# Side chains at the interface of a nanobody and a DUF2513 protein

Our target was a DUF2513 domain-containing protein from Nitrospira. The site lay mostly on helices, with neighboring strands and loops contributing, and it mixed hydrophobic side chains with charged ones.

Target sequence: MTMSIAIDRAHIQRVLTALRERGTRCPLESIEGLCSDLTTDQIFLAVDYLTRKGQVCLTLDTDRNYWVQA

Starting nanobody: QWQLVESGGGLVQAGGSLRLSCTASGFTASDYATGWYRQTAGNEREWVAFIIVGDETVYADSVKGRFTISRDNAKNTVYLQMNSLKPEDTAVYYCATLRDGENNGLSWGQGTPVTVSS

This is the structural model for those sequences.
């Protein structure tokens, strides 16, 4: 039996819009505060999609903190 | 064809440990968000853990500190180390990969049942 999970394009756009409106880099953990209507998995999967598509940049700093910027 | 095969499930007493394996074939698992969901009878499927781009890992609150997701790229395999197991962890565990925004490319394994007895 094959089961499907679809990433919701509205959730991807919601995250992208929030990051673009911020205009500066955002700690990955802080996106939940920007998109409080989304669950943690929805946010992280959206960030994964956007990063792989080159629409946001995910970076790791020297203190091992992840940052996201549109 | 793209396939995911889960293994490692079984019966274990509360407080015990299990390691689940998910081997991908037909694609490279590290090119996609890959992780685990679980489902109990009569309930919706619940996400457990993912490895996303940059090797960042994310866990559901109910498993943080007890479960560890990892990946062996040479074996094209993702692992879920489950420690300090509780009866509420009883479920069928599914490996899944999130493909490039299209439902057509998403794959699930058949699942591996885990039963945690008190």

All the structures and effects on binding that follow were computed, not measured. Each trial made a replacement in the parent, meaning the best design so far. Residues are numbered sequentially along each chain, without an antibody numbering scheme.

## CDR2 and the helical face

The first trial, D55W, was predicted to be harmful. In CDR2, D55 had only grazed the target's Y66. The tryptophan variant could not be placed reliably, so contacts did not explain the loss.

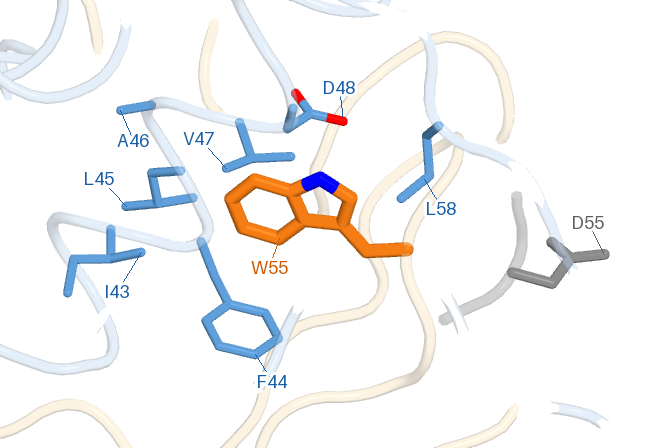
D55W is laid onto the parent's pose near target F44, D48 and L58, with the old side chain gray, the new one orange and target residues blue. These views use one predicted model apiece and draw its polar contacts as dashes; the text goes by what most predictions agree on, which may be fewer bonds.

With F50V, predicted affinity was lower. The binder's phenylalanine had rested against target L45. Valine may have been too short to reach it, though no dependable pose emerged to show this.

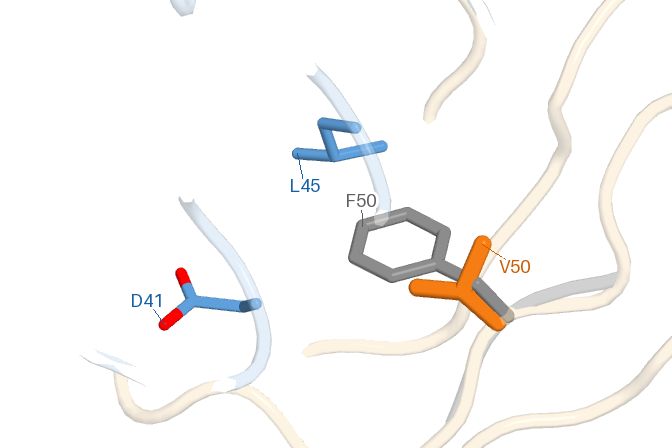
F50V is laid onto the parent's pose beside target D41 and L45.

F50K was also expected to hurt, and its placement was uncertain. Lysine offered length, but its charged tip was probably a poor substitute for a ring against target L45.

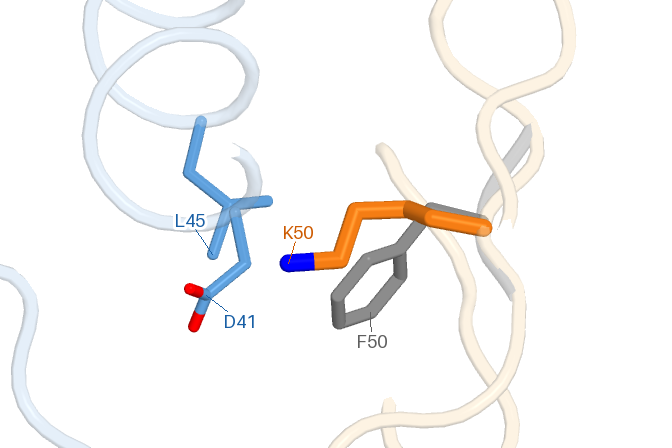
F50K is overlaid on the parent's pose near target D41 and L45.

## The middle of CDR3

N103P left predicted affinity about the same. Asparagine had brushed target A6, whereas proline lay against target I12. Meanwhile, binder L98 lost contact with target I7, perhaps offsetting the gain. The starting design remained the parent.

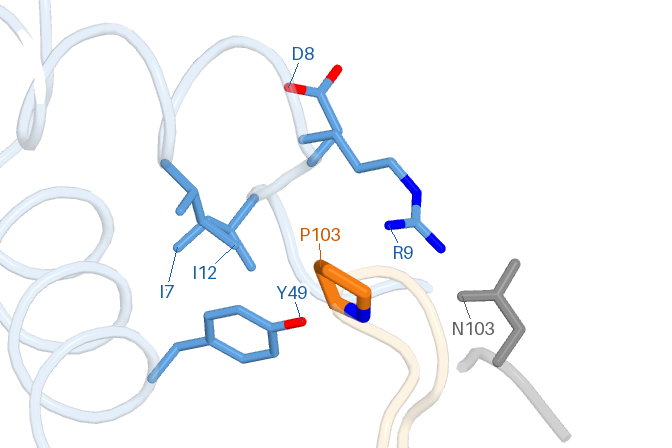
N103P appears near target I7, I12 and Y49, with the old binder laid onto the new pose.

## Around the target's F44 and L45

V58L was predicted to be helpful and was carried forward. Both side chains at this CDR2 position touched target F44, but with the longer leucine the nanobody shifted. Binder S30 and A33 gained backbone hydrogen bonds to target R52 and D48, respectively, and framework Y37 met target D41. In exchange, binder G54 lost its backbone hydrogen bond to target Y66, and binder E56 left target L28. The benefit may have come from this overall reseating.

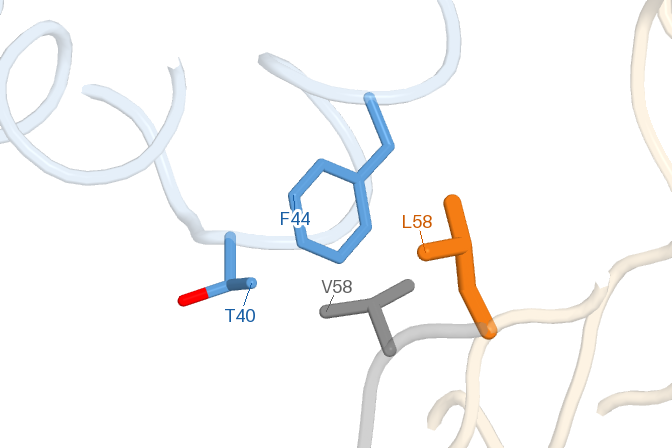
V58L is shown with target T40 and F44.

After L98I, predicted affinity was far lower. In the new parent, this CDR3 leucine sat against target L45 and Y49; its isomer yielded no trustworthy pose. Isoleucine branches closer to the backbone, which suggested that shape mattered as well as hydrophobicity.

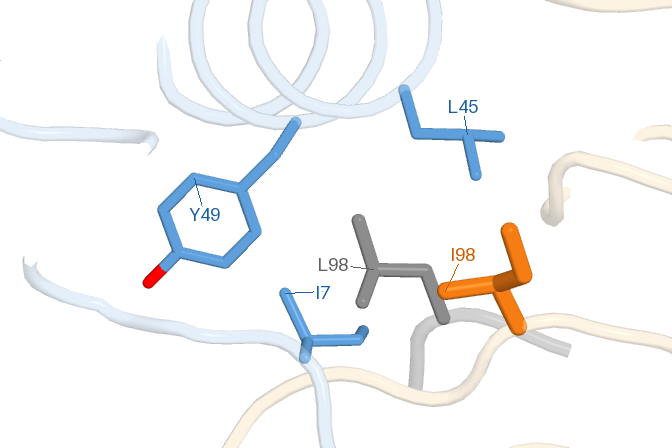
L98I is shown with target I7, L45 and Y49.

L98V was expected to hurt too, though less. Valine touched target I7 and L45 but missed Y49. The pose moved, separating binder A33 from target D48 and binder Y37 from target D41. Valine shares isoleucine's early branch, a plausible common cause.

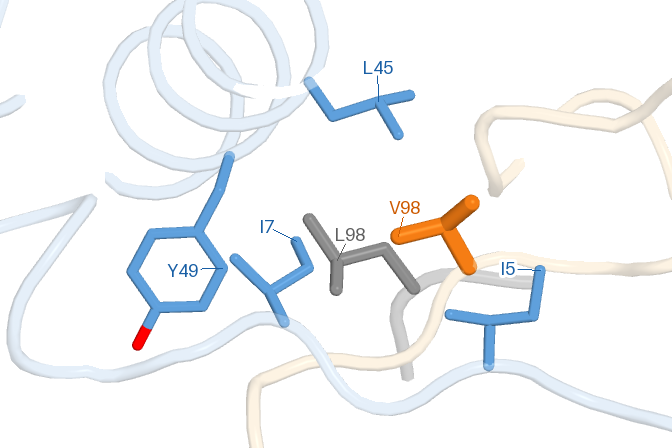
L98V appears among target I5, I7, L45 and Y49.

Back in CDR2, L58Y gave lower predicted affinity. Tyrosine kept the contact with target F44 and also reached L28, but binder E56 lost the hydrogen bond it made to target Y66 in the parent. The larger ring may have disturbed its neighbor.

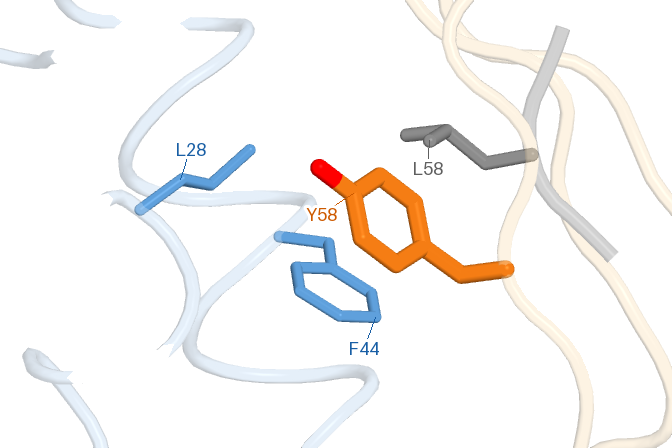
The binder's L58Y is shown with target L28 and F44.

## CDR2 along the helix bearing D48

V53Y was predicted to be harmless but no improvement, and was not kept. Like valine, tyrosine lay against target T51 and R52 while its backbone hydrogen-bonded to D48. Elsewhere, binder L106 traded target L45 for I7, and framework Y37 and W47 lost their packing against target D41 and F44, respectively.

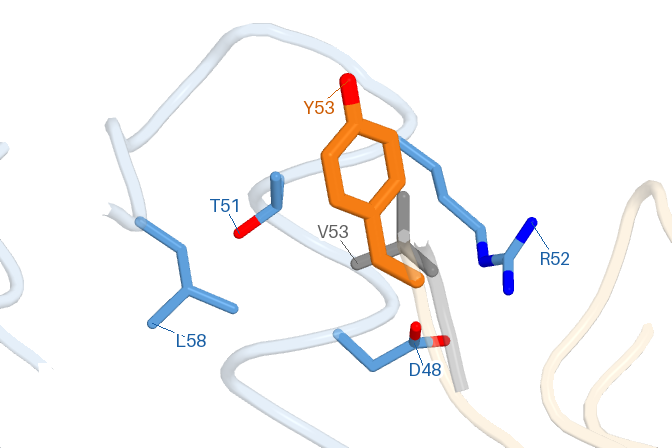
V53Y is shown with target D48, T51 and R52.

V53S, at the same position, was expected to hurt badly, and its binding geometry was unresolved. Serine could in principle make the same backbone bond, but it probably lacked the bulk to cover target T51 and R52.

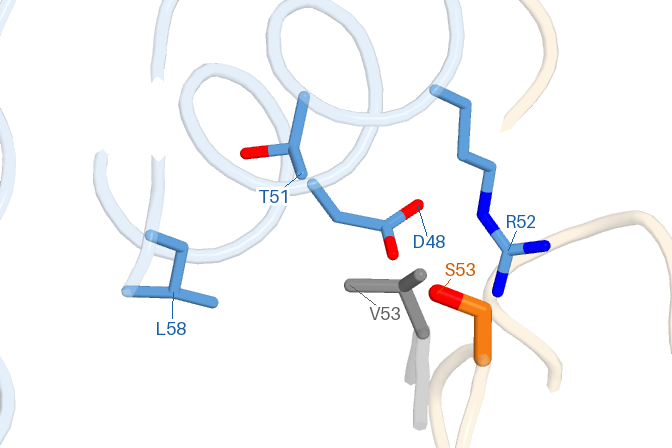
V53S is laid onto the parent's pose near target D48, T51 and R52.

Predicted affinity was also much lower with V53E, again without a reliable pose. Although target R52 offered a positive charge, the nearby D48 may have repelled glutamate. Together, these replacements suggested that binder position 53 needed substantial nonpolar surface.

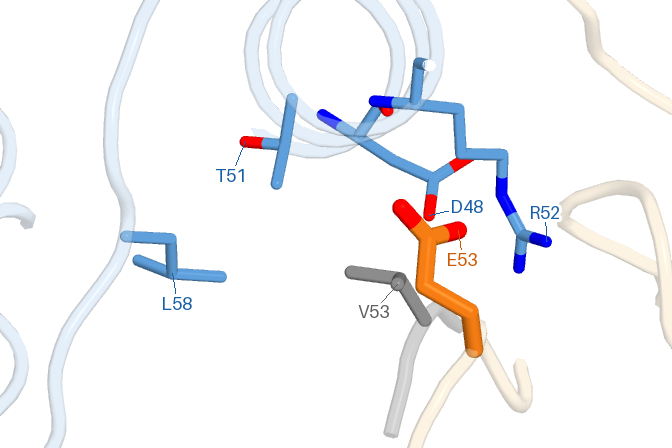
V53E is overlaid on the parent's pose beside target D48, T51 and R52.

F50V came up again, now in the parent carrying V58L, and was predicted to be very harmful. The variant still could not be positioned with confidence, consistent with a continuing need for the ring against target L45.

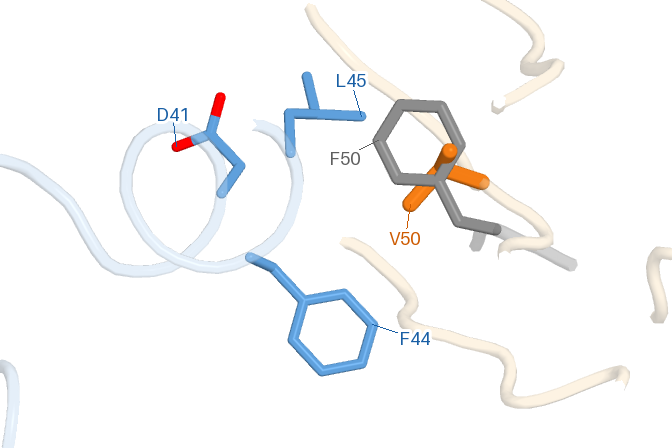
F50V appears with target D41, F44 and L45.

The next trial, I52L, sharply lowered predicted affinity. The binder's isoleucine had leaned on target D48, and leucine produced no credible arrangement. That contact alone did not explain so large an effect; a strict shape requirement was one possibility.

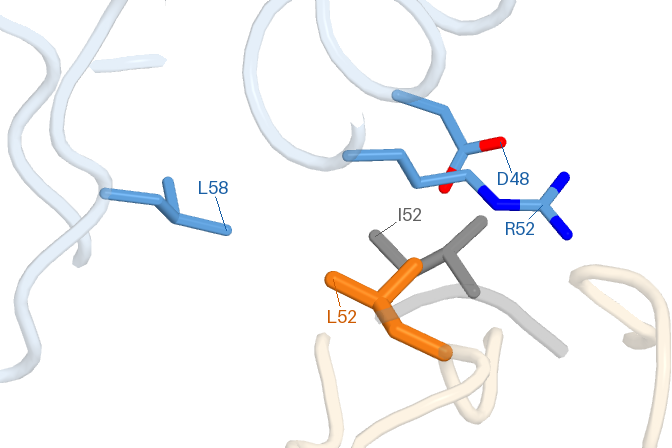
I52L is shown with target D48, R52 and L58.

## The target's strands and the adjoining helix

With E56I, predicted affinity was higher, and this variant became the parent. In CDR2, glutamate had touched and hydrogen-bonded to target Y66. Isoleucine gave up the bond but packed against both Y66 and the target's own L58. The pose shifted, costing binder A33 its backbone bond to target D48. Hydrophobic coverage of the strands apparently outweighed these losses.

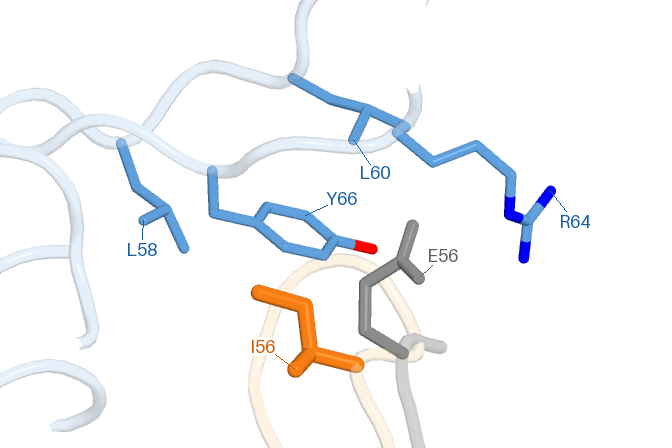
E56I appears with target L58, L60, R64 and Y66.

I56W was predicted to be harmful. Tryptophan stayed on target Y66 but exchanged target L58 for L28, while binder W47 and V53 lost contact with target T40 and R52, respectively. A compact side chain seemed to fit this patch better.

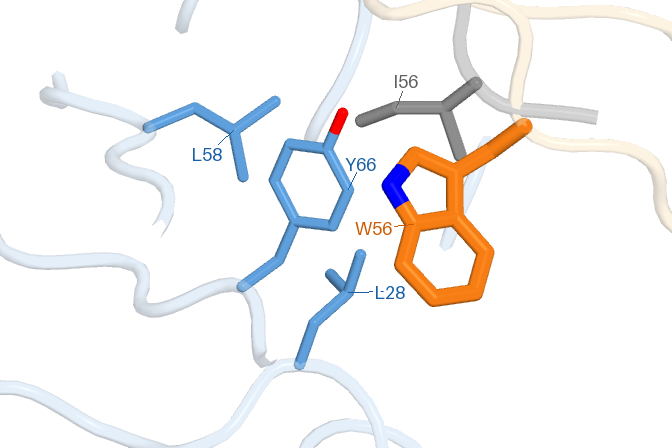
I56W is shown with target L28, L58 and Y66.

I52T was expected to hurt greatly, and left the pose in doubt. Threonine retained isoleucine's early branch but was smaller and more polar, so branching alone seemed insufficient for the fit against target D48.

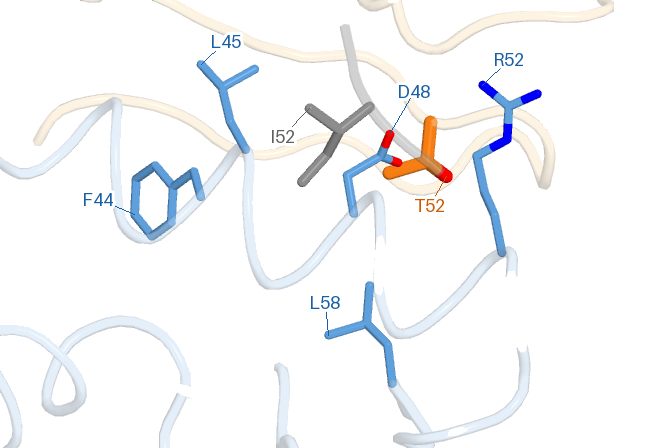
I52T appears among target F44, L45, D48 and R52.

## CDR3 and the target's N-terminal region

N104L gave much higher predicted affinity and was carried forward. Asparagine had only skimmed target A6 and I7, whereas leucine nestled against I7, D8, R9, I12 and Y49. Binder D100 also gained a salt bridge to target R9, binder L98 traded target I7 for Y49, and binder F50 reached target D41. Leucine probably filled an underused, partly hydrophobic patch and helped position the rest of the loop.

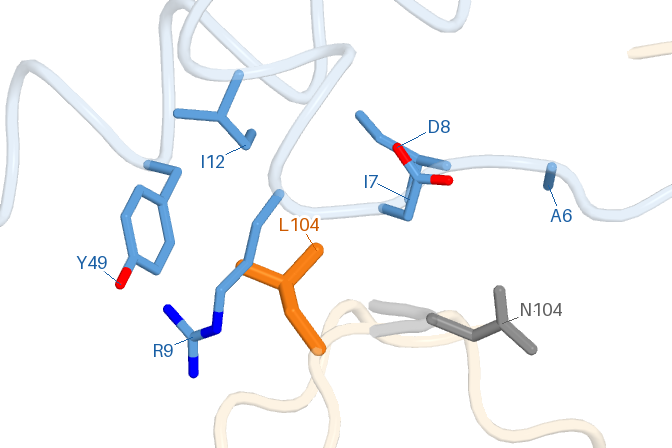
N104L is shown with target I7, D8, R9, I12 and Y49.

## CDR2 opposite the target's D48

I52R was predicted to be strongly harmful. Arginine kept the packing against target D48, added a salt bridge to it, and reached target F44 and L58. Other contacts formed too, including binder Y32 against target R52. However, binder S30 and D31 lost their backbone hydrogen bonds to R52, and framework W47 left target F44. Accommodating the long, charged side chain may have cost more than the new contacts returned.

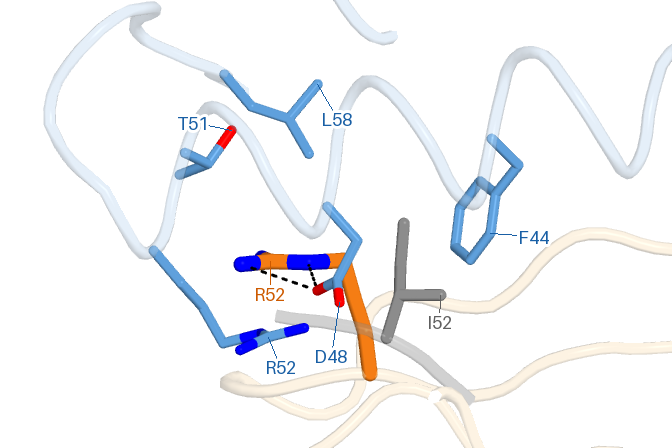
I52R appears with target F44, D48, R52 and L58.

## The interface as a whole

The best design in the series carried E56I/V58L/N104L. Its predicted affinity was far higher than that of the start, and its interface was modelled with confidence.

Final nanobody: QWQLVESGGGLVQAGGSLRLSCTASGFTASDYATGWYRQTAGNEREWVAFIIVGDITLYADSVKGRFTISRDNAKNTVYLQMNSLKPEDTAVYYCATLRDGENLGLSWGQGTPVTVSS

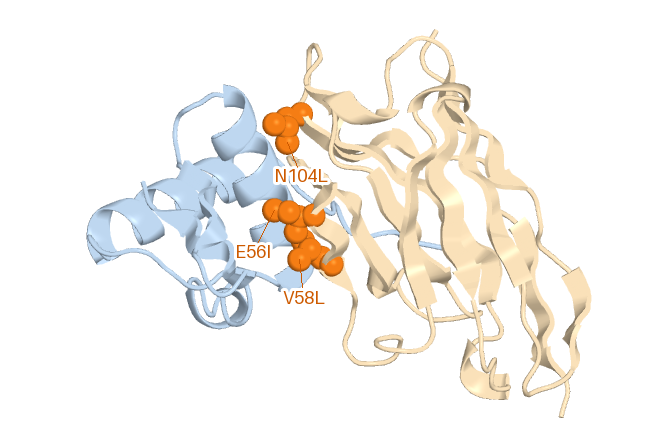
The final complex shows the target in pale blue and the binder in pale orange, with the E56I/V58L/N104L side chains as orange spheres.

So what did this target want from a binder? The predictions favored well-fitted hydrophobic side chains. In CDR3, that meant leucine at 104 against target I7, I12 and Y49, and leucine at 98 against target L45 and Y49. In CDR2, it meant phenylalanine at 50 on target L45, isoleucine at 52 on target D48, valine or tyrosine at 53 across target T51 and R52, isoleucine at 56 on the strands, and leucine at 58 on target F44.

Polar contacts surrounded this packing, although no trial tested them in isolation. The backbones of CDR1 and CDR2 engaged target R52 or D48, framework Y37 hydrogen-bonded to target D41, and binder D100 paired with target R9 and K53.

On the binder, the predictions argued against small or charged replacements at 50 and 53, early branching at 98, large aromatics at 55, 56 and 58, and every alternative tried at 52, even one that added a salt bridge.